The target is an NTP pyrophosphohydrolase including oxidative damage repair enzyme, from Hahella.

Target sequence: MLDKIITTLSSNQPRRFPSDFPEAAVLVPITREECPQIILTKRAEHMKTHSGQVAFPGGMRDPSDQNLRDTALRETFEEVGVSPEKIEVVGSLNQVVSRHGIAVTPYVGIVDPEIELIPDPGELHSVFKAPVSFFLENEPDRLDKINFEQYRLQVPCWYYGDYEIWGVSAIILMDFFRVSFNRRIGSFTEGRG

Starting binder: GLREFDFDDPEDVEDFYDEFYEAIKEHFGKRDARKLIKALRKAAAENPRYLKYMAAEYRVLKTGDKDDAEWVLENALLFLFGKQ

Predicted complex (target, then binder):
Amino acid sequence: MLDKIITTLSSNQPRRFPSDFPEAAVLVPITREECPQIILTKRAEHMKTHSGQVAFPGGMRDPSDQNLRDTALRETFEEVGVSPEKIEVVGSLNQVVSRHGIAVTPYVGIVDPEIELIPDPGELHSVFKAPVSFFLENEPDRLDKINFEQYRLQVPCWYYGDYEIWGVSAIILMDFFRVSFNRRIGSFTEGRG
Amino acid sequence: GLREFDFDDPEDVEDFYDEFYEAIKEHFGKRDARKLIKALRKAAAENPRYLKYMAAEYRVLKTGDKDDAEWVLENALLFLFGKQ
């Protein structure tokens, strides 16, 4: 499972918007074990945006970052206490533009399964791990549907315990499973074609 | 290179929508392009930040293939109608 993730991401050519909008980056942390886990956060309820939402660690690019990869690593260290040298970045996924006009670039990184996670209480309610197999072995609990003319977009939503995984985080996971496992979760279709 | 548009100039905005329509038509066909541009113009009028985002979409539509165009439309739907 882990070897498949690494191999497919190393050859992936992700899509980028040629935009002048503000840039952000997130890390999709995967544990180095036979049954890999995905590390996710839940944002603190007092946040102005994404309050209480499940998200990958990450944030806005700042002037000290040489590139978006460095943004993802810096923000992960700030939010969950994992030093950049403990993360092996193996690839990246398609950009997602948030509702706020921010171009979010996801990077996939490998971490030790025993890595200590120290959530920043100023930004996070909690941090948790969900097995990759959970998403492969379970249908989404719902599909959030967007109908527009003859097109239908279906975005998966999963509940992992009390954690609701939806929105931008679910879209990143859709792309992760498409790239790493050739698995189509959710959809974008012409309704009658 | 691709044309830059001044979105504070109403004539440039109309030229942009003409260019955007042609780019959609190339990938999705005339009937779909007419429906899409009408709906996307309405969305941009209700959310002016989306017009600047459409400039990035336009660049992808002009330089990309059908898969890139579908990816652009997915992101447009998420921006406009996605849950927050």
């Amino acid at each position: 499972m882990l070897d498949k993730i690494i191999t497919t991401l190393s050859s992936n050519q992700p899509r980028r918007f040629p935009s002048d909008f503000p840039e952000a980056a997130v890390l999709v942390p995967i544990t180095r074990e036979e049954c890999p886990q995905i590390i996710l956060t839940k944002r603190a309820e007092h946040m102005k945006t994404h309050s209480g939402q499940v998200a990958f660690p990450g944030g806005m690019r700042d002037p000290s970052d040489q590139n978006l990869r460095d943004t993802a690593l810096r923000e992960t260290f700030e939010e969950v206490g994992v030093s950049p040298e403990k993360i092996e970045v193996v690839g990246s996924l398609n950009q997602v533009v948030s509702r706020h006009g921010i171009a979010v670039t996801p990077y996939v990184g490998i971490v030790d399964p025993e890595i200590e996670l120290i959530p920043d209480p100023g930004e996070l309610h909690s941090v948790f791990k969900a097995p990759v197999s959970f998403f492969l072995e379970n249908e989404p609990d719902r599909l959030d549907k967007i109908n527009f003319e003859q097109y239908r977009l279906q975005v998966p939503c999963w509940y992992y315990g009390d954690y609701e995984i939806w929105g931008v985080s679910a879209i990143i996971l859709m792309d992760f499973f498409r790239v790493s496992f050739n698995r189509r979760i959710g959809s974008f279709t012409e309704g009658r074609g | 290179g691709l044309r830059e548009f001044d979105f504070d100039d109403p004539e440039d905005v109309e030229d942009f929508y003409d260019e955007f329509y042609e780019a959609i038509k190339e990938h999705f066909g005339k009937r779909d392009a007419r429906k899409l541009i009408k709906a996307l113009r309405k969305a941009a009028a209700e959310n002016p930040r989306y017009l600047k985002y459409m400039a990035a979409e336009y660049r992808v539509l002009k330089t990309g293939d059908k898969d890139d165009a579908e990816w652009v439309l997915e992101n447009a739907l998420l921006f406009l109608f996605g849950k927050q």

Every structure and every effect on binding described here is computed rather than measured.

The first step makes two substitutions in the binder's helix 4, E74Y and L78M, and ranks lower than the start. Both original residues rest on target L153, with E74 also reaching target F188 and L78 target I171. The variant has no reliable predicted pose, so its contacts are unknown, and neither substitution can be blamed alone.

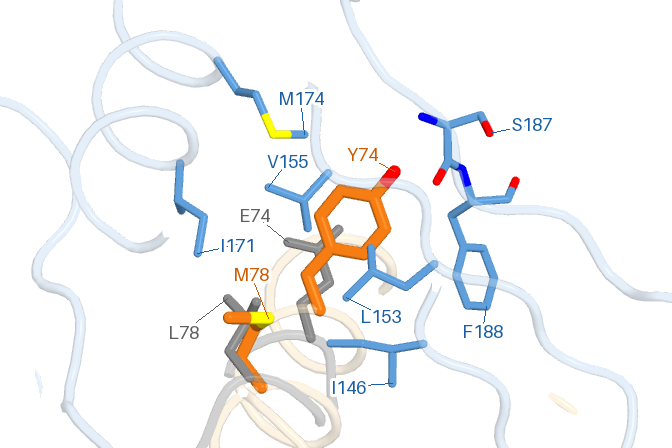
E74Y and L78M near target L153, I171 and F188, with old side chains gray, new ones orange and target residues blue. In every panel, a dashed line is a polar contact in that particular model; the text follows the consensus of the predictions, so the two can differ.

Y53W, in helix 3, also ranks lower than the start. The tyrosine lies against a hydrophobic patch formed by target F17, F21 and V97. Tryptophan may be too bulky for that space, though the new complex is too uncertain to show it.

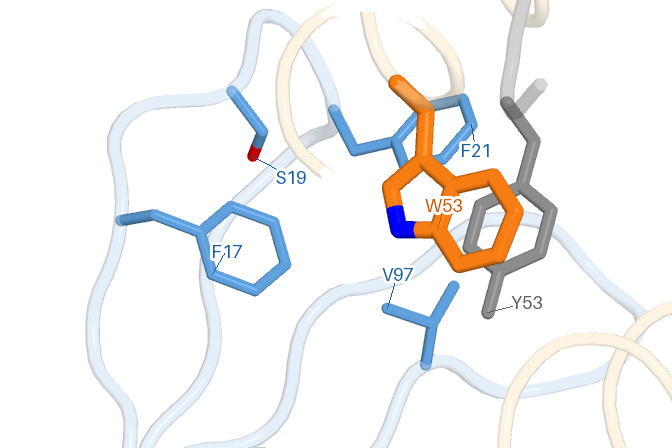
Y53W beside target F17, F21 and V97.

With D32E in helix 2, the binder ranks lower. The aspartate hydrogen-bonds to target Q150 and Y151, and glutamate carries the same charge one carbon farther out. That reach may place the charge poorly, but there is no dependable pose to check.

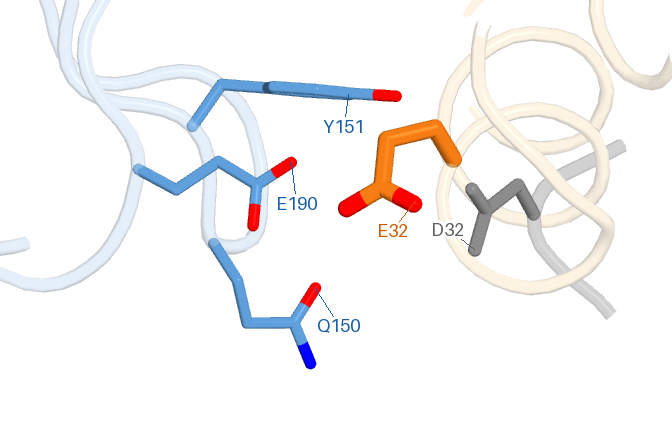
D32E with target Q150, Y151 and E190.

G82L, in the loop after helix 4, ranks lower. The glycine only grazes target R99 and I146. Leucine adds bulk and restricts the backbone, either of which could disturb the binder's tail; its placement is unresolved.

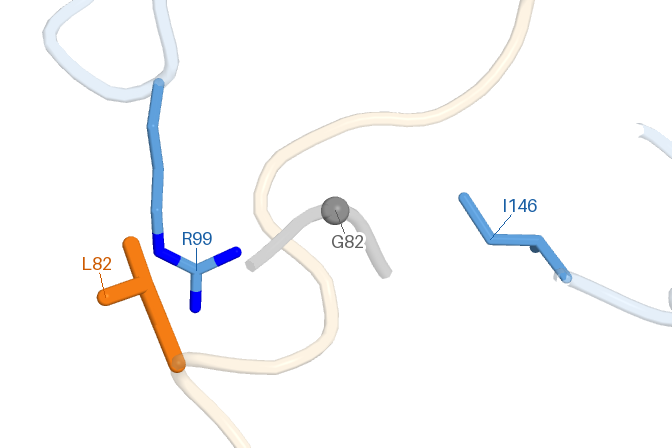
G82L, overlaid on the earlier pose, near target R99 and I146.

The next step, L36V in helix 2, gives a lower rank. The leucine leans on the ring of target F148. A shorter side chain that is less suited to a helix might weaken this contact, although the variant cannot be placed with confidence.

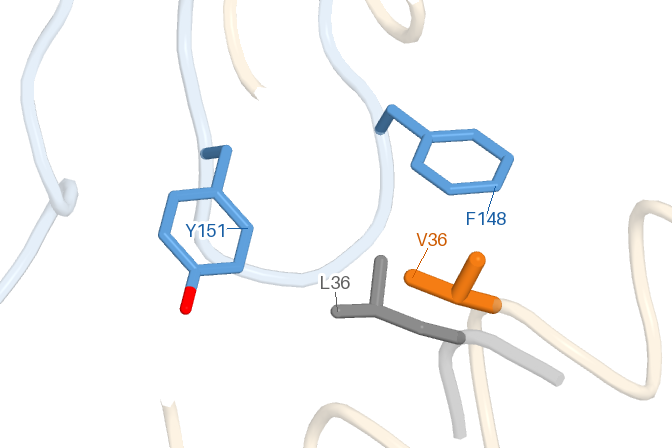
L36V, overlaid on the earlier pose, near target F148 and Y151.

Together, D68K and F81M in helix 4 rank lower. Binder D68 forms a salt bridge with target R15, and binder F81 covers target I146 and F148. Lysine could repel the arginine, and methionine gives up a flat ring, but the pose is uncertain and the two effects cannot be separated.

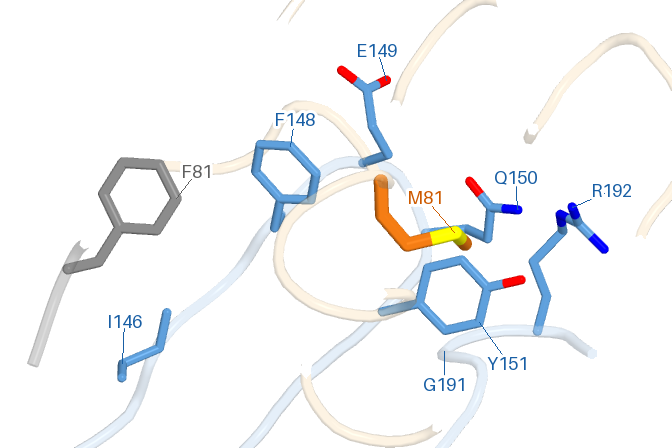
F81M, overlaid on the earlier pose, near target I146 and F148.

W71H, also in helix 4, lowers the rank. The tryptophan spreads across target R15, R16, F17 and Q95. The smaller, more polar histidine probably cannot cover as much, though no trustworthy pose confirms this.

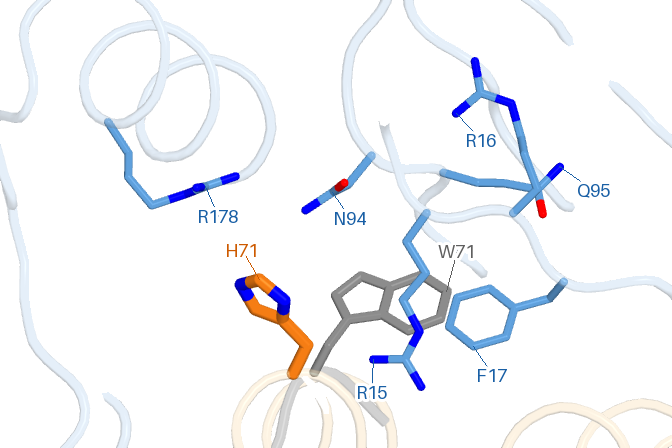
W71H among target R15, R16, F17 and Q95.

The variant with V60Y in helix 3 ranks lower. The valine makes only glancing contact with target P18. A tyrosine ring needs much more room, but without a reliable pose the cause remains open.

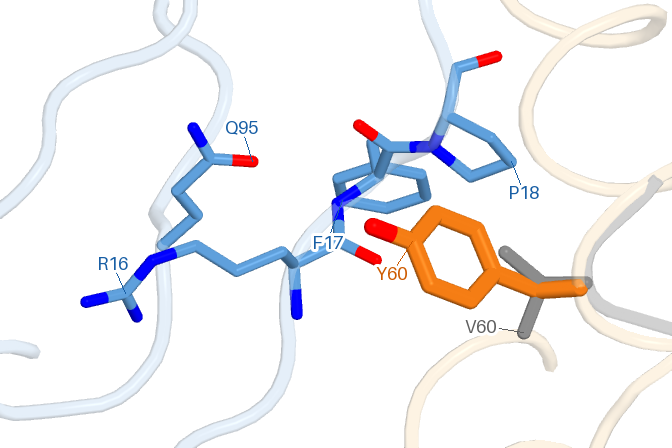
V60Y, overlaid on the earlier pose, near target R16, F17 and P18.

K52F, in the same helix, ranks lower too, leaving the start as the best design so far. The lysine just brushes target F21. Phenylalanine could in principle pair with that ring, yet the prediction settles on no convincing complex.

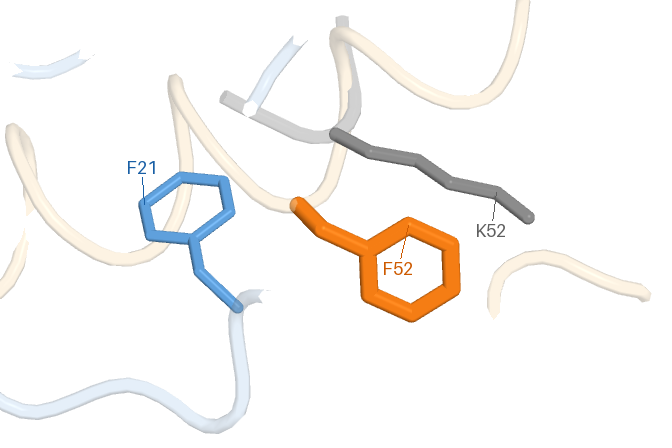
K52F next to target F21.

Y53V ranks far higher and becomes the best design so far. Valine keeps the tyrosine's contacts with target F21 and V97, gives up target F17 and gains target G101. Taken with the tryptophan result, this suggests that a compact hydrophobic side chain lets helix 3 sit more comfortably on the patch than a large ring does.

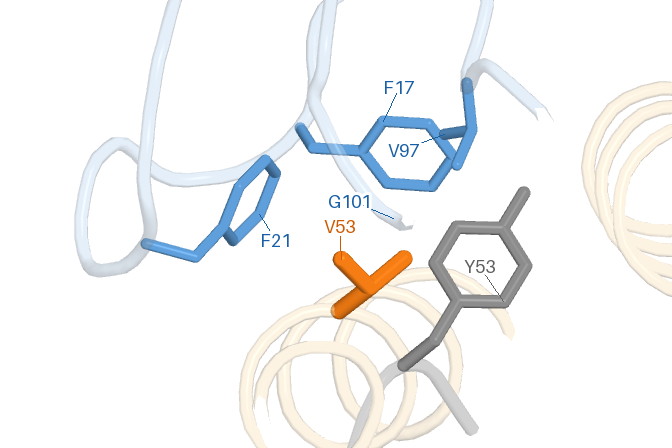
Y53V with target F17, F21, V97 and G101.

Trimming that residue further with V53A ranks far lower. Alanine still touches target F21 but no longer reaches target V97 or G101. The position seems to have a preferred size, large enough to span the patch without crowding it, and the valine stays.

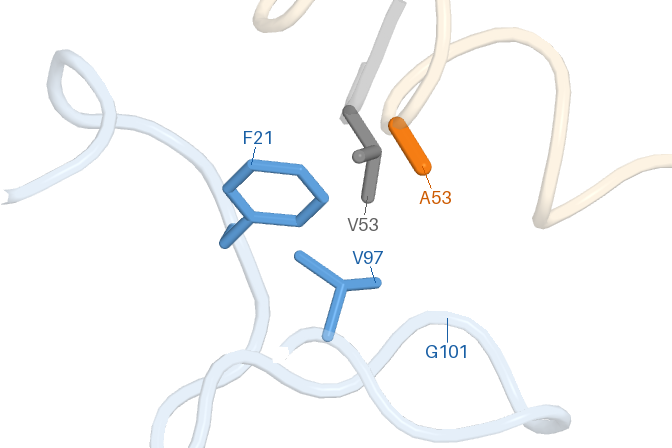
V53A with target F21, V97 and G101.

Adding E57F to the V53 design gives a higher rank, and the substitution is carried forward. One turn along helix 3, the glutamate touches only target F17, whereas phenylalanine touches both F17 and V97. Replacing a charge with a ring on this nonpolar surface is the likely benefit. Other contacts shift as well: binder Y50 meets target H100 and G101, while binder V53 leaves target V97 and binder F28 leaves target Y151.

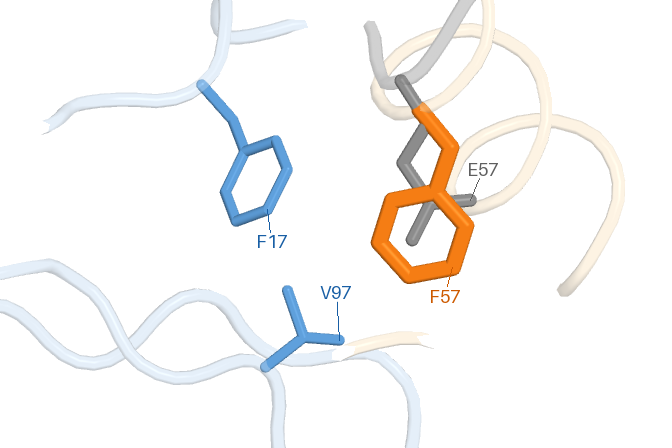
E57F beside target F17 and V97.

The helix 2 pair D32V and A43R ranks higher still, and both join the best design so far. Valine gives up the aspartate's hydrogen bonds to target Q150 and Y151, but stays against target E149 without bringing a like charge to it. Arginine hydrogen-bonds to the backbone of target R99, where alanine has no lasting contact. Elsewhere, binder F28 returns to target Y151, binder R31 meets target E149, and binder Q84 hydrogen-bonds to target Q53. The gain could come from relieved repulsion, the arginine's new bond or both, since neither substitution is tested alone.

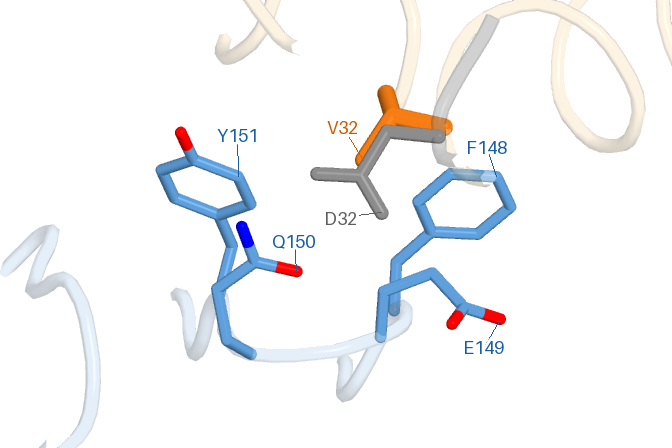
D32V near target E149, Q150 and Y151.

A56G in helix 3 and D67E in helix 4 leave the rank about the same and are not kept. The alanine sits on target F17 and F21, while glycine only skims target F17, P18 and S19. The longer glutamate turns a marginal contact with target R15 into a salt bridge. Binder K52 and R59 also gain hydrogen bonds to target S19 and P18, respectively, while binder Q84 loses its bond to target Q53. Gains and losses may cancel, or each may matter little.

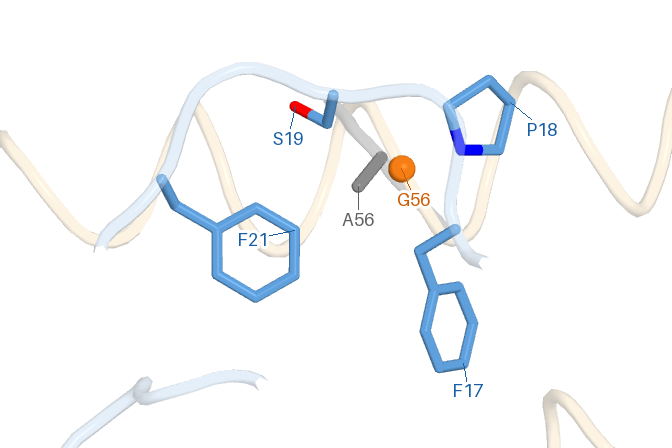
A56G with target F17, P18, S19 and F21.

Combining F57W in helix 3 with L73H in helix 4 ranks far lower. Both positions keep their partners: target F17 and V97 for the first, target Y151 and F188 for the second. These contacts alone do not explain the drop. Among other shifts, binder E74 loses target L153, binder F79 loses target V97, and binder R43 approaches the like charge of target R99. The larger ring may displace its neighbors, or histidine may suit the aromatic surface less well than leucine.

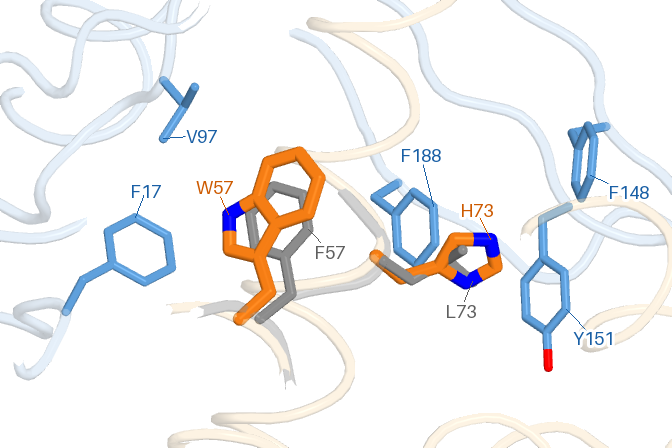
F57W and L73H with target F17, V97, Y151 and F188.

L78V in helix 4 ranks about level with the best design so far and is not adopted. Valine retains target I171 but falls short of target L153. Binder W71 also loses a hydrogen bond to the backbone of target Q95, and binder N75 and Q84 lose some packing. The position appears to tolerate a smaller hydrophobic residue, though the contacts do not show why these losses cost so little.

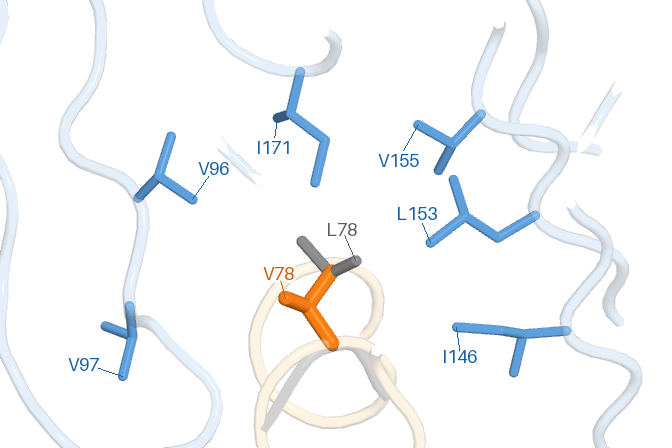
L78V near target L153 and I171.

The best design overall carries D32V, A43R, Y53V and E57F. It ranks far higher than the start, and its interface is predicted with confidence.

Final binder: GLREFDFDDPEDVEDFYDEFYEAIKEHFGKRVARKLIKALRKRAAENPRYLKVMAAFYRVLKTGDKDDAEWVLENALLFLFGKQ

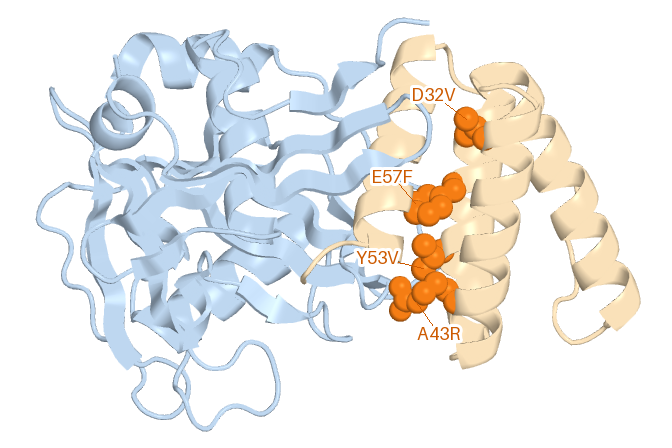
The final complex, with the target pale blue, the binder pale orange and the side chains that differ from the start as orange spheres.

The predictions favor a binder whose helix 3 fits closely onto target F17, F21, V97 and G101. The clearest preferences are valine at binder position 53, where tyrosine, tryptophan and alanine all do worse, and phenylalanine over glutamate at 57. Aromatic residues are no general remedy, as they rank lower at the marginal binder positions 52 and 60. In helix 2, the favored arrangement keeps leucine at 36 on target F148 and pairs valine at 32, beside target E149, with arginine at 43, reaching the backbone of target R99.

In helix 4, the predictions favor the broad tryptophan at 71 and accept leucine or valine at 78, while the following loop does better with glycine than leucine at 82. Binder D68 supplies a salt bridge to target R15, and binder L73, E74 and F81 lie along the surface formed by target I146, F148, Y151, L153 and F188. These four are worth keeping, although the evidence comes only from paired substitutions. For predicted binding, avoid oversized rings on helix 3 and trimming the binder's L36, V53 or W71, and be wary of like charges beside target R15 or E149.